# Design review: a minibinder for peptide-methionine (R)-S-oxide reductase

Target, peptide-methionine (R)-S-oxide reductase: MDNAEWKKRLSELQYKILREADTEDPWTGAYLKVKTAGVYHCAACNNPLFASGTKFNSKTGWPSFWQPVHPERVITRPDPRYNMERTEVLCAHCDGHLGHVFNDGPQPTGLRYCVNSVALYLRPSKDATDRP

Starting binder: QSLLKKVEESILLLRKIIKFFKAALKVEEWKDKAKEIKAFIKRFKRILKKLEKGAKKLKKYGEGNVKDVSKMLEKILNDKEYRKNTQFWANLGP

This is the structural model for those sequences.
């Protein structure tokens, strides 16, 4: 799907973040303080990305997860913007920009997937099933 | 990467950092650091103003025609404490 079609399907802010790798303002995201059980999907393509059980409070103004539902659901790549060493995280299905992953996260992984709420859509669960 | 492009990227980064600090003043998690945050905002706004003015001169005249401006901008961007502080704060967000 090309960016012209994405512009038609996505809100302006979703497009700027998912397709243009922008960042939502801190402490404004819908999912920052949500504790509802479920799975967070890509807002663009509905790819399941993060389970609520891996969500934690990083005190940074953006939602954070210590692991995706499965490693194949995300892509990581170097992001040299701002002359910095960061690792970008993308949705593996649509290449949408989600945020970055850092090595300062909690156990068990030590990782912090810091992502934009606008890039996500929570699918609440009544009976969450373990993922393979 | 040209000096102008480096300066423009730093302007964008400083705007994000300042926006973060302004938002942090309003939240409980950072309330006890308000005096320190306000000092950081003031310092970063001053640096941002210098970078913005320098970028305008680089665009208008070219790097080689305003060598004193280019040297000042390189000094700001290569300052060890500046790079440490911007890297640290930028690594907080997505």
């Amino acid at each position: 799907m090309d960016n012209a079609e994405w512009k038609k399907r996505l809100s302006e802010l979703q497009y700027k973040i998912l397709r243009e790798a922008d960042t939502e303002d801190p402490w404004t995201g819908a999912y920052l303080k949500v504790k509802t059980a479920g799975v967070y999907h890509c807002a663009a393509c509905n790819n399941p990305l993060f389970a609520s059980g891996t969500k934690f409070n990083s005190k940074t103004g953006w939602p954070s997860f210590w692991q995706p539902v499965h490693p194949e659901r995300v892509i990581t790549r170097p992001d040299p913007r701002y002359n910095m060493e960061r690792t970008e995280v993308l949705c593996a299905h649509c290449d949408g920009h989600l945020g970055h992953v850092f090595n300062d996260g909690p156990q068990p992984t030590g990782l912090r997937y810091c992502v934009n709420s606008v890039a996500l859509y929570l699918r609440p669960s009544k009976d969450a099933t373990d993922r393979p | 990467q040209s000096l102008l492009k480096k300066v423009e990227e730093s302007i964008l980064l400083l705007r994000k950092i300042i926006k973060f600090f302004k938002a942090a003043l309003k939240v409980e998690e950072w309330k006890d650091k308000a005096k320190e945050i306000k000092a950081f905002i003031k310092r970063f706004k001053r640096i941002l103003k210098k970078l913005e003015k320098g970028a305008k001169k680089l665009k208008k005249y070219g790097e080689g025609n305003v060598k004193d401006v280019s040297k000042m901008l390189e000094k700001i961007l290569n300052d060890k404490e500046y790079r440490k502080n911007t890297q640290f704060w930028a690594n907080l967000g997505p």

Every structure and effect on binding described here comes from computation, not experiment.

## Helix 4 and its neighbours

Step 1. The L13H/R83S/Q87N/N91M variant's affinity probably sinks below that of the starting design. The shorter Asn87 nearly loses the target's Met84, although Met91 adds contact with target Arg86. His13 keeps leucine's partners but is more polar, and Ser83 gives up only a marginal contact. No single change can be blamed.

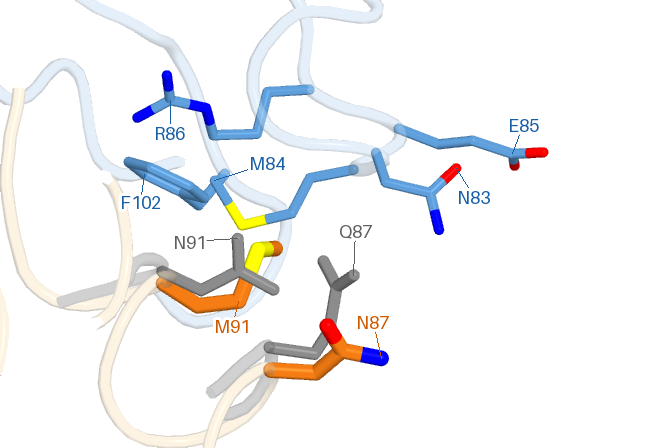
N91M and Q87N near target Met84, Arg86 and Phe102, with old side chains gray, new ones orange and target residues blue. Dashes in these pictures mark polar contacts in a single prediction; the description keeps to bonds found in a majority of the models.

Step 2. Should S10Q be adopted, the target is predicted to be held more tightly. Ser10 in helix 1 has no stable partner, whereas the longer glutamine just reaches target Tyr82. The backbone hydrogen bond of the binder's Pro94 also moves from target Thr23 to His100. The extra reach may explain the gain. This variant becomes the parent, the best design so far, on which further changes are made.

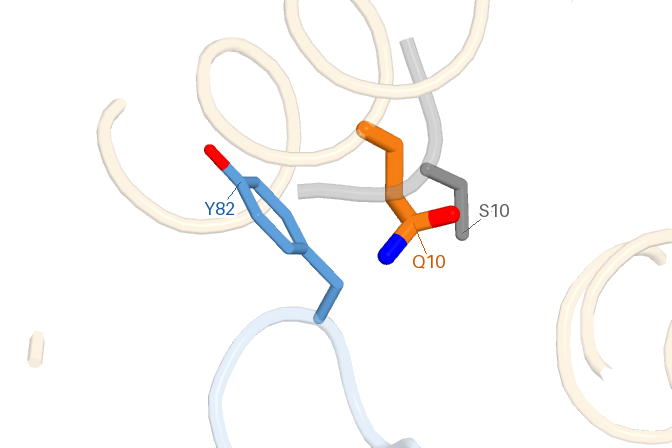
S10Q beside target Tyr82.

Step 3. Consider A23G/G93N, which is predicted to hurt binding. Without its methyl group, binder position 23 only grazes target Trp27, and glycine tends to loosen a helix. Asn93 packs against target Trp62 and hydrogen-bonds through its backbone to Arg86, but the binder's Leu92 loses its bond to target Arg112.

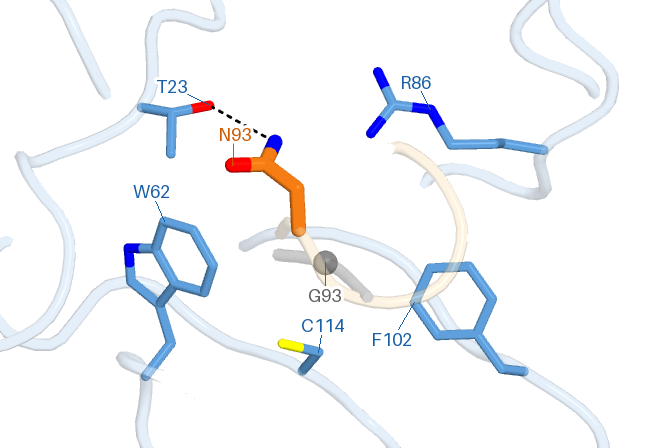
G93N among target Trp62, Arg86 and Phe102.

Step 4. Computed affinity following L13M/A23P/V27E/N91M turns out far lower. Met13 and Glu27 keep their predecessors' partners, and Met91 adds target Phe102. However, target Trp27 loses both position 23 and the binder's Phe20. Proline may distort helix 1 where it meets this ring.

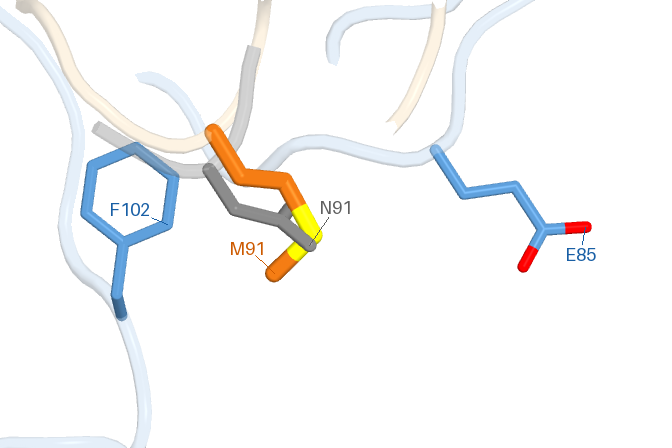
N91M near target Glu85 and Phe102.

Step 5. Following F21L/N91D, the binder is expected to grip the target more tightly. Position 21 has no lasting target contact before or after. Asp91 keeps the backbone hydrogen bond to target Arg112 and adds packing on Phe102, while the binder's Glu9 and Gln10 gain bonds to the backbone of target Tyr82. An acid may suit the nearby arginine, though no salt bridge appears. Both changes carry forward, with the credit undivided.

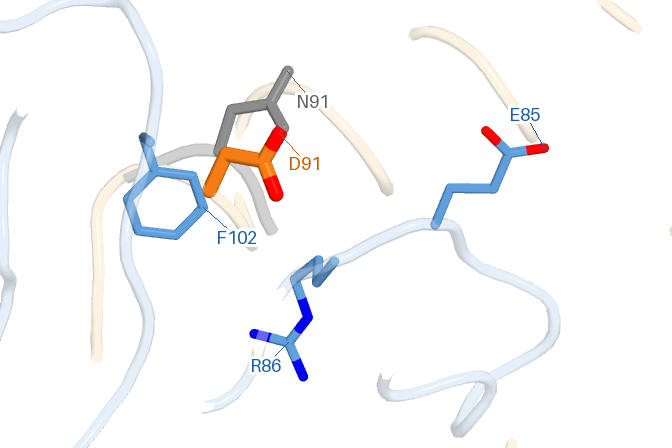
N91D near target Glu85, Arg86 and Phe102.

## The Tyr82 loop and the binder's tail

Step 6. The K16P/R83K variant's affinity probably falls below the parent's. Lys16 hydrogen-bonds to target Tyr82, while proline makes no stable contact, and the bonds from binder Glu9 and Gln10 disappear too. A disturbed helix 1 seems a likelier cause than losing the faint touch of binder Arg83 on target Asn83.

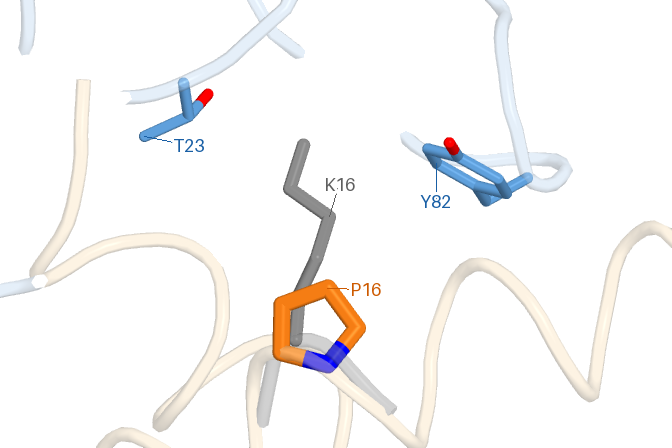
K16P near target Thr23 and Tyr82.

Step 7. Should A90F/P94M be adopted, the modelled hold on the target becomes much weaker. Phe90 extends alanine's contact with target Met84 to Tyr82 and Arg86. Met94 retains most of proline's pocket, trading target Asn116 for Gly99, but Glu9 and Gln10 again lose their bonds to Tyr82. The added bulk may shift the binder out of position.

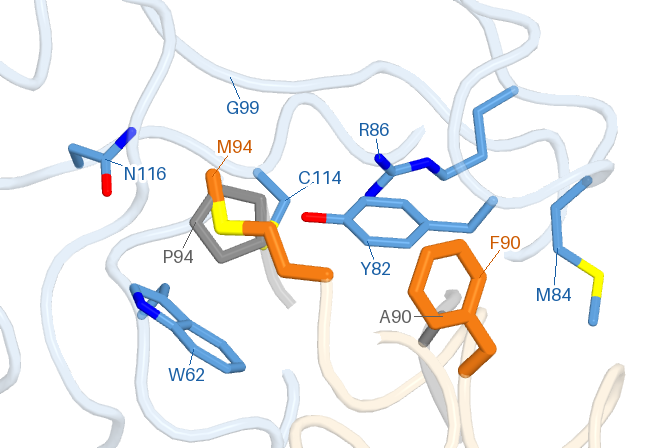
P94M and A90F among target Trp62, Tyr82, Met84 and Cys114.

Step 8. Take Q10Y/F20L/V27I/L92R, which is predicted to weaken binding. Tyr10 swaps a hydrogen bond to target Tyr82 for packing, and Ile27 stays on target Trp27. Leu20 and Arg92 both let go of target Thr60. Arg92 forms a salt bridge with target Asp104 but sits near the positive Arg112, which may offset the benefit.

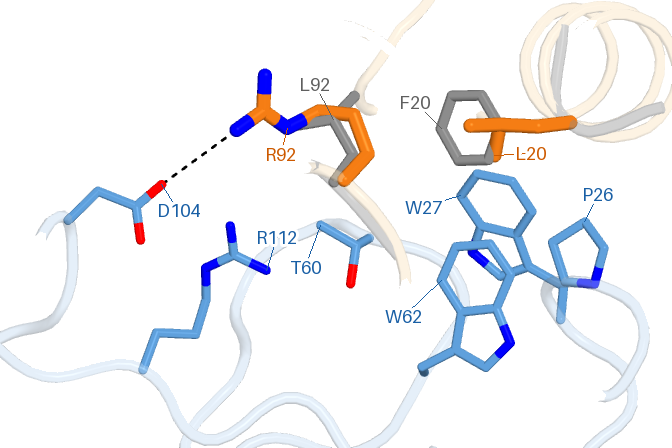
L92R and F20L near target Trp27, Thr60, Asp104 and Arg112.

Step 9. Predicted affinity following E9A/A23V/R83K/D91A turns out much lower. Ala9 loses target Arg81 and the hydrogen bond to Tyr82, and the binder's Gln87 leaves target Met84. Val23 adds target Pro26, while Lys83 and Ala91 keep the existing contacts. Removing two acids near target arginines may matter, but neither removal is isolated here.

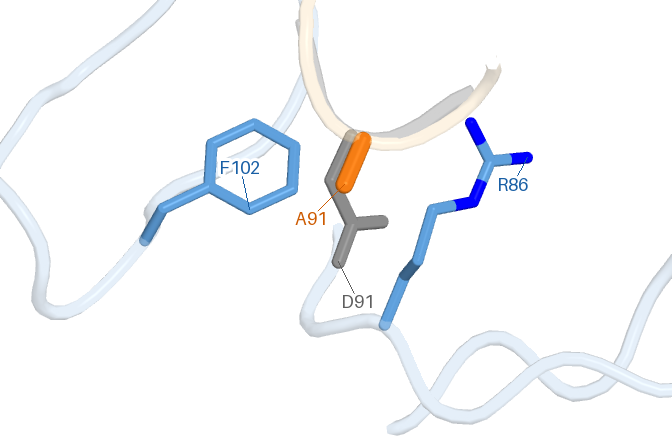
D91A near target Arg86 and Phe102.

Step 10. Following G93L/P94Y, the binder is expected to bind far less tightly. Leu93 settles on target Trp62. Tyr94 reaches target His100 but abandons Cys114, Val115 and Asn116, and binder Leu92 loses its bond to Arg112. The aromatic ring may be too large for the pocket that proline fills.

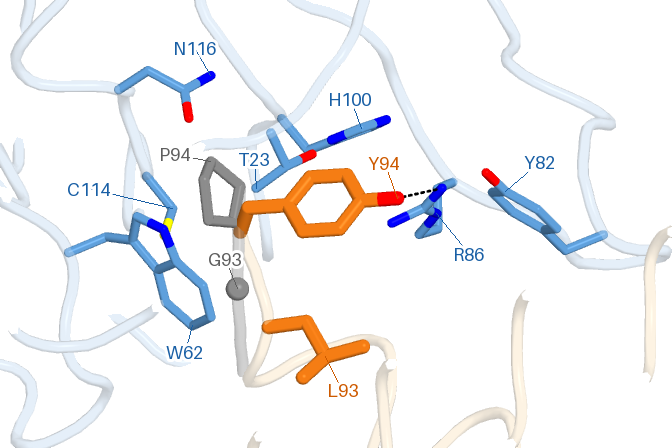
P94Y and G93L among target Trp62, His100, Cys114 and Asn116.

Step 11. The E9Q variant's affinity probably stays level with the parent's. Glutamine still packs on target Tyr82 but loses the hydrogen bond and the contact with Arg81. Neither these nor the negative charge seem essential, so the parent is retained.

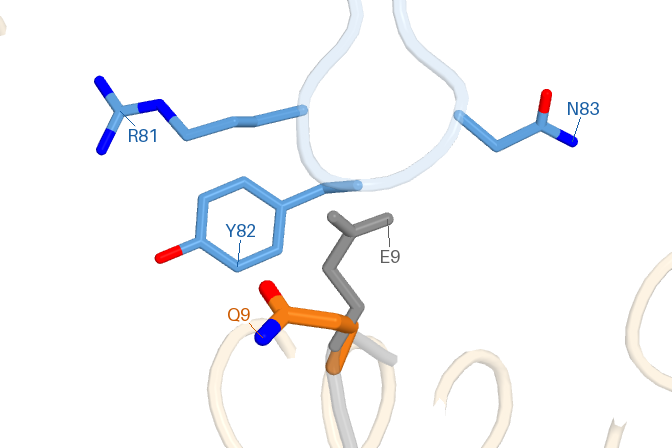
E9Q near target Arg81, Tyr82 and Asn83.

Step 12. Should L77E be adopted, the target is predicted to be held about equally tightly. Either side chain at this helix 3 position only brushes target Asn83, which may explain the tolerance. A new bond from binder Arg83 to that residue's backbone brings no evident gain, and the change is not kept.

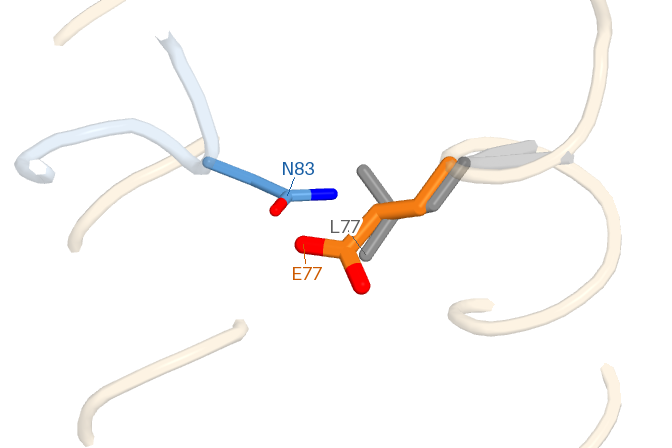
L77E beside target Asn83.

## Helix 1 and position 91

Step 13. Consider E9I/L13I/E29R/P94D, which is predicted to hurt binding badly. The variant cannot be placed reliably on the target, so its contacts are unknown. On the parent's geometry, Arg29 would face the target's like-charged Lys59, and Asp94 would bring charge into a largely nonpolar pocket. Both explanations are conjecture.

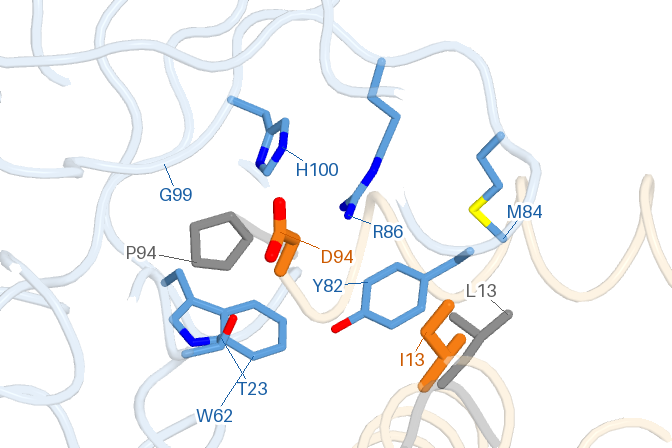
P94D and L13I, laid onto the parent's pose, near target Trp62, Tyr82, Met84 and His100.

Step 14. Computed affinity following L13V/D91T turns out lower. The shorter Val13 keeps target Tyr82 but no longer reaches Met84, suggesting that length matters here. Thr91 preserves aspartate's contacts and adds target Arg86, while binder Glu9 loses its hydrogen bond.

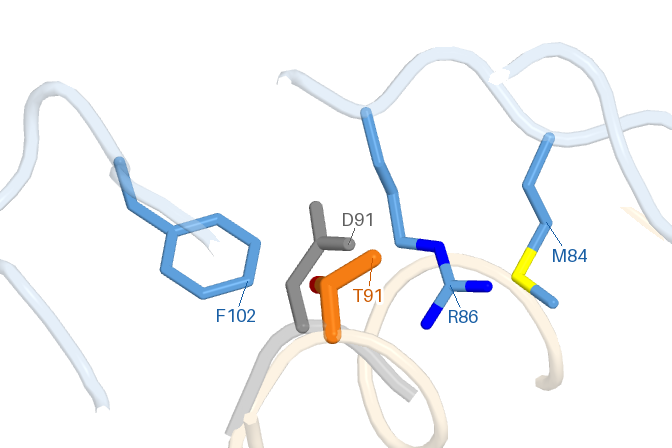
D91T near target Met84, Arg86 and Phe102.

Step 15. Following L13E, the binder is expected to bind less tightly. Glutamate still packs on target Tyr82 and Met84 and gains a salt bridge to Arg86, while binder Gln10 loses its bond to Tyr82. Burying a charge against these two side chains probably costs more than the salt bridge returns.

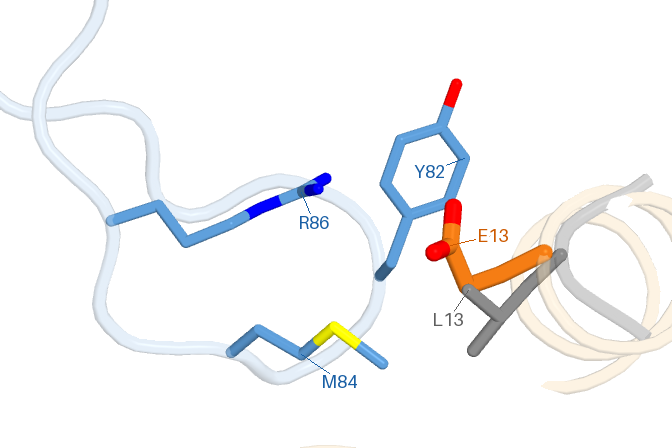
L13E among target Tyr82, Met84 and Arg86.

Step 16. The F20W/A24P variant's affinity probably sinks far below the parent's. Phe20 spans target Pro26, Trp27, Thr60 and Trp62, but the larger tryptophan keeps only Pro26 and Trp62. The binder's Ala23 also leaves Trp27, and Pro24 hardly reaches it. Crowding, a bent helix or both could be responsible.

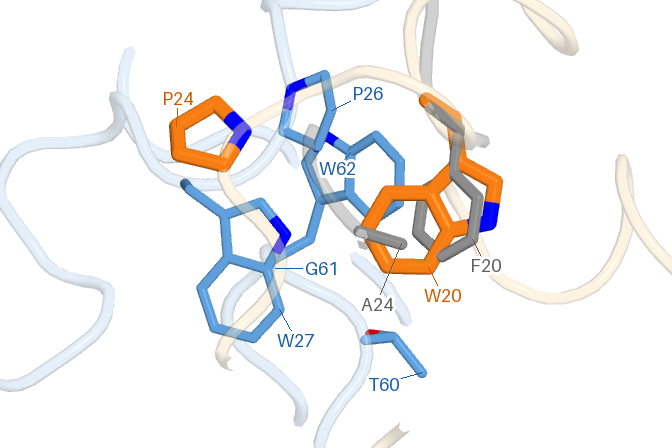
F20W and A24P near target Pro26, Trp27, Thr60 and Trp62.

Step 17. Should L13I/A23E be adopted, the modelled hold stays about the same. Isoleucine preserves leucine's nonpolar packing on target Tyr82 and Met84. Glu23 lies against target Trp27 and Pro26, perhaps with its charge toward solvent. The parent stands.

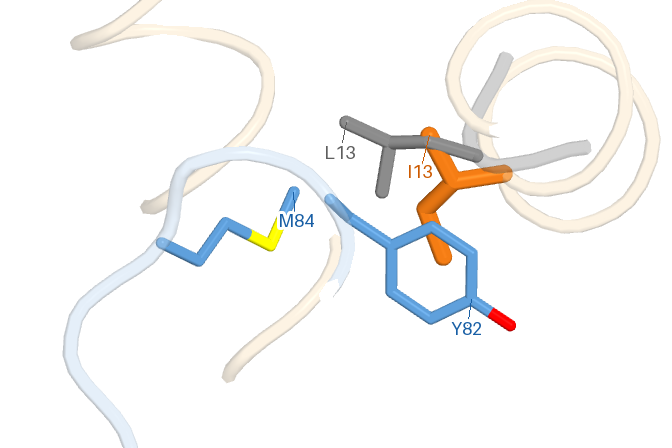
L13I against target Tyr82 and Met84.

Step 18. Take K16I/D91V, which is predicted to weaken binding greatly. Isoleucine cannot make lysine's hydrogen bond to target Tyr82 and only skims the ring. Val91 keeps the backbone bond to target Arg112 but loses Phe102. Both changes put branched, nonpolar side chains where polar ones seem better suited.

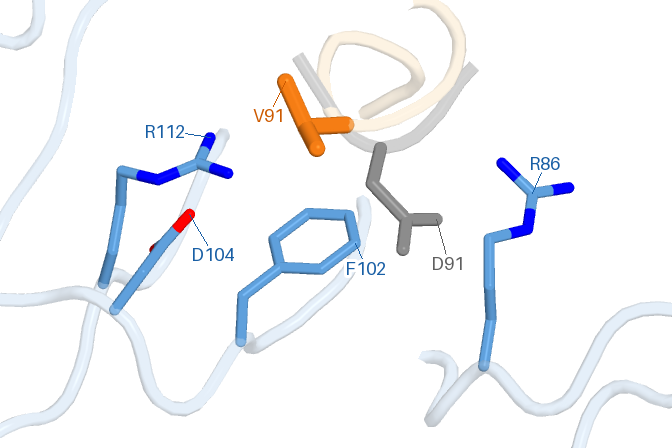
D91V near target Arg86, Phe102 and Arg112.

Step 19. Predicted affinity following L12E/A39K/D91N/G93M turns out higher. Leu12 only grazes target Tyr82, whereas Glu12 packs on it and forms a hydrogen bond, despite lying near the target's negative Asp22. Met93 packs on target Trp62, Asn91 keeps aspartate's contacts, and Lys39 has no stable target partner. Binder Ala90 gains a backbone bond to target Arg86 as Leu92 loses its own to Arg112. The new contacts at 12 and 93 are plausible contributors, though neither is tested alone. All four changes are kept.

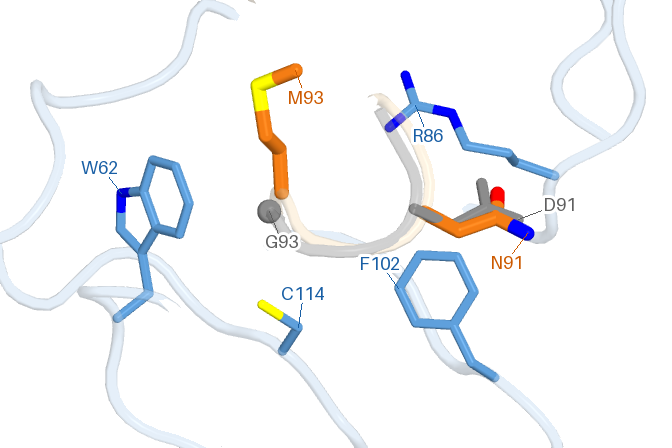
D91N and G93M among target Trp62, Arg86, Phe102 and Cys114.

## The interface as a whole

The step 19 design is the best overall, with a confidently modelled interface and much stronger predicted binding than the start. It carries S10Q/L12E/F21L/A39K/G93M, with position 91 back at asparagine.

Final binder: QSLLKKVEEQIELLRKIIKFLKAALKVEEWKDKAKEIKKFIKRFKRILKKLEKGAKKLKKYGEGNVKDVSKMLEKILNDKEYRKNTQFWANLMP

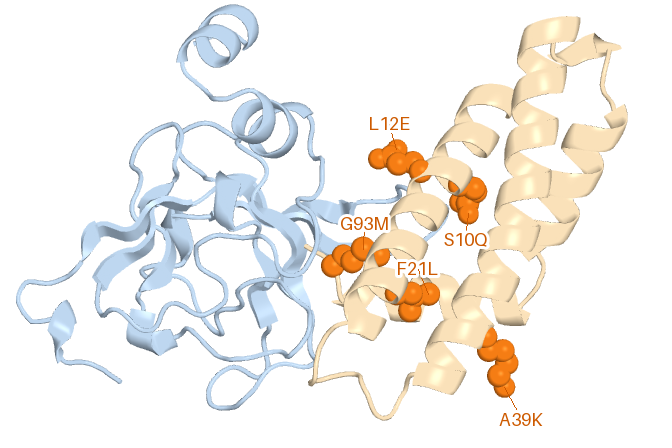
The final complex, with the target pale blue, the binder pale orange and side chains that differ from the start as orange spheres.

Around target Tyr82 and Met84, the predictions favor leucine or isoleucine at binder position 13, flanked by long polar side chains: Gln10, Glu12 and Lys16, the last also pairing with target Asp22. Position 9 accepts glutamate or glutamine.

At target Trp27 and Trp62, they favor Phe20 on an unbroken helix 1, with Ala23, Ala24, Val27 and Trp30 packed on Trp27.

In the tail, they favor asparagine or aspartate at 91, beside target Phe102 and Arg112. Methionine suits 93, and compact Pro94 fills the pocket formed by target Thr23, Trp62, Cys114, Val115 and Asn116.

They disfavor an acid at 13, proline at 16, 23 or 24, a bulky residue at 90 and replacement of Pro94. Only the first is shown by a lone change, so the rest are inferences from combined changes.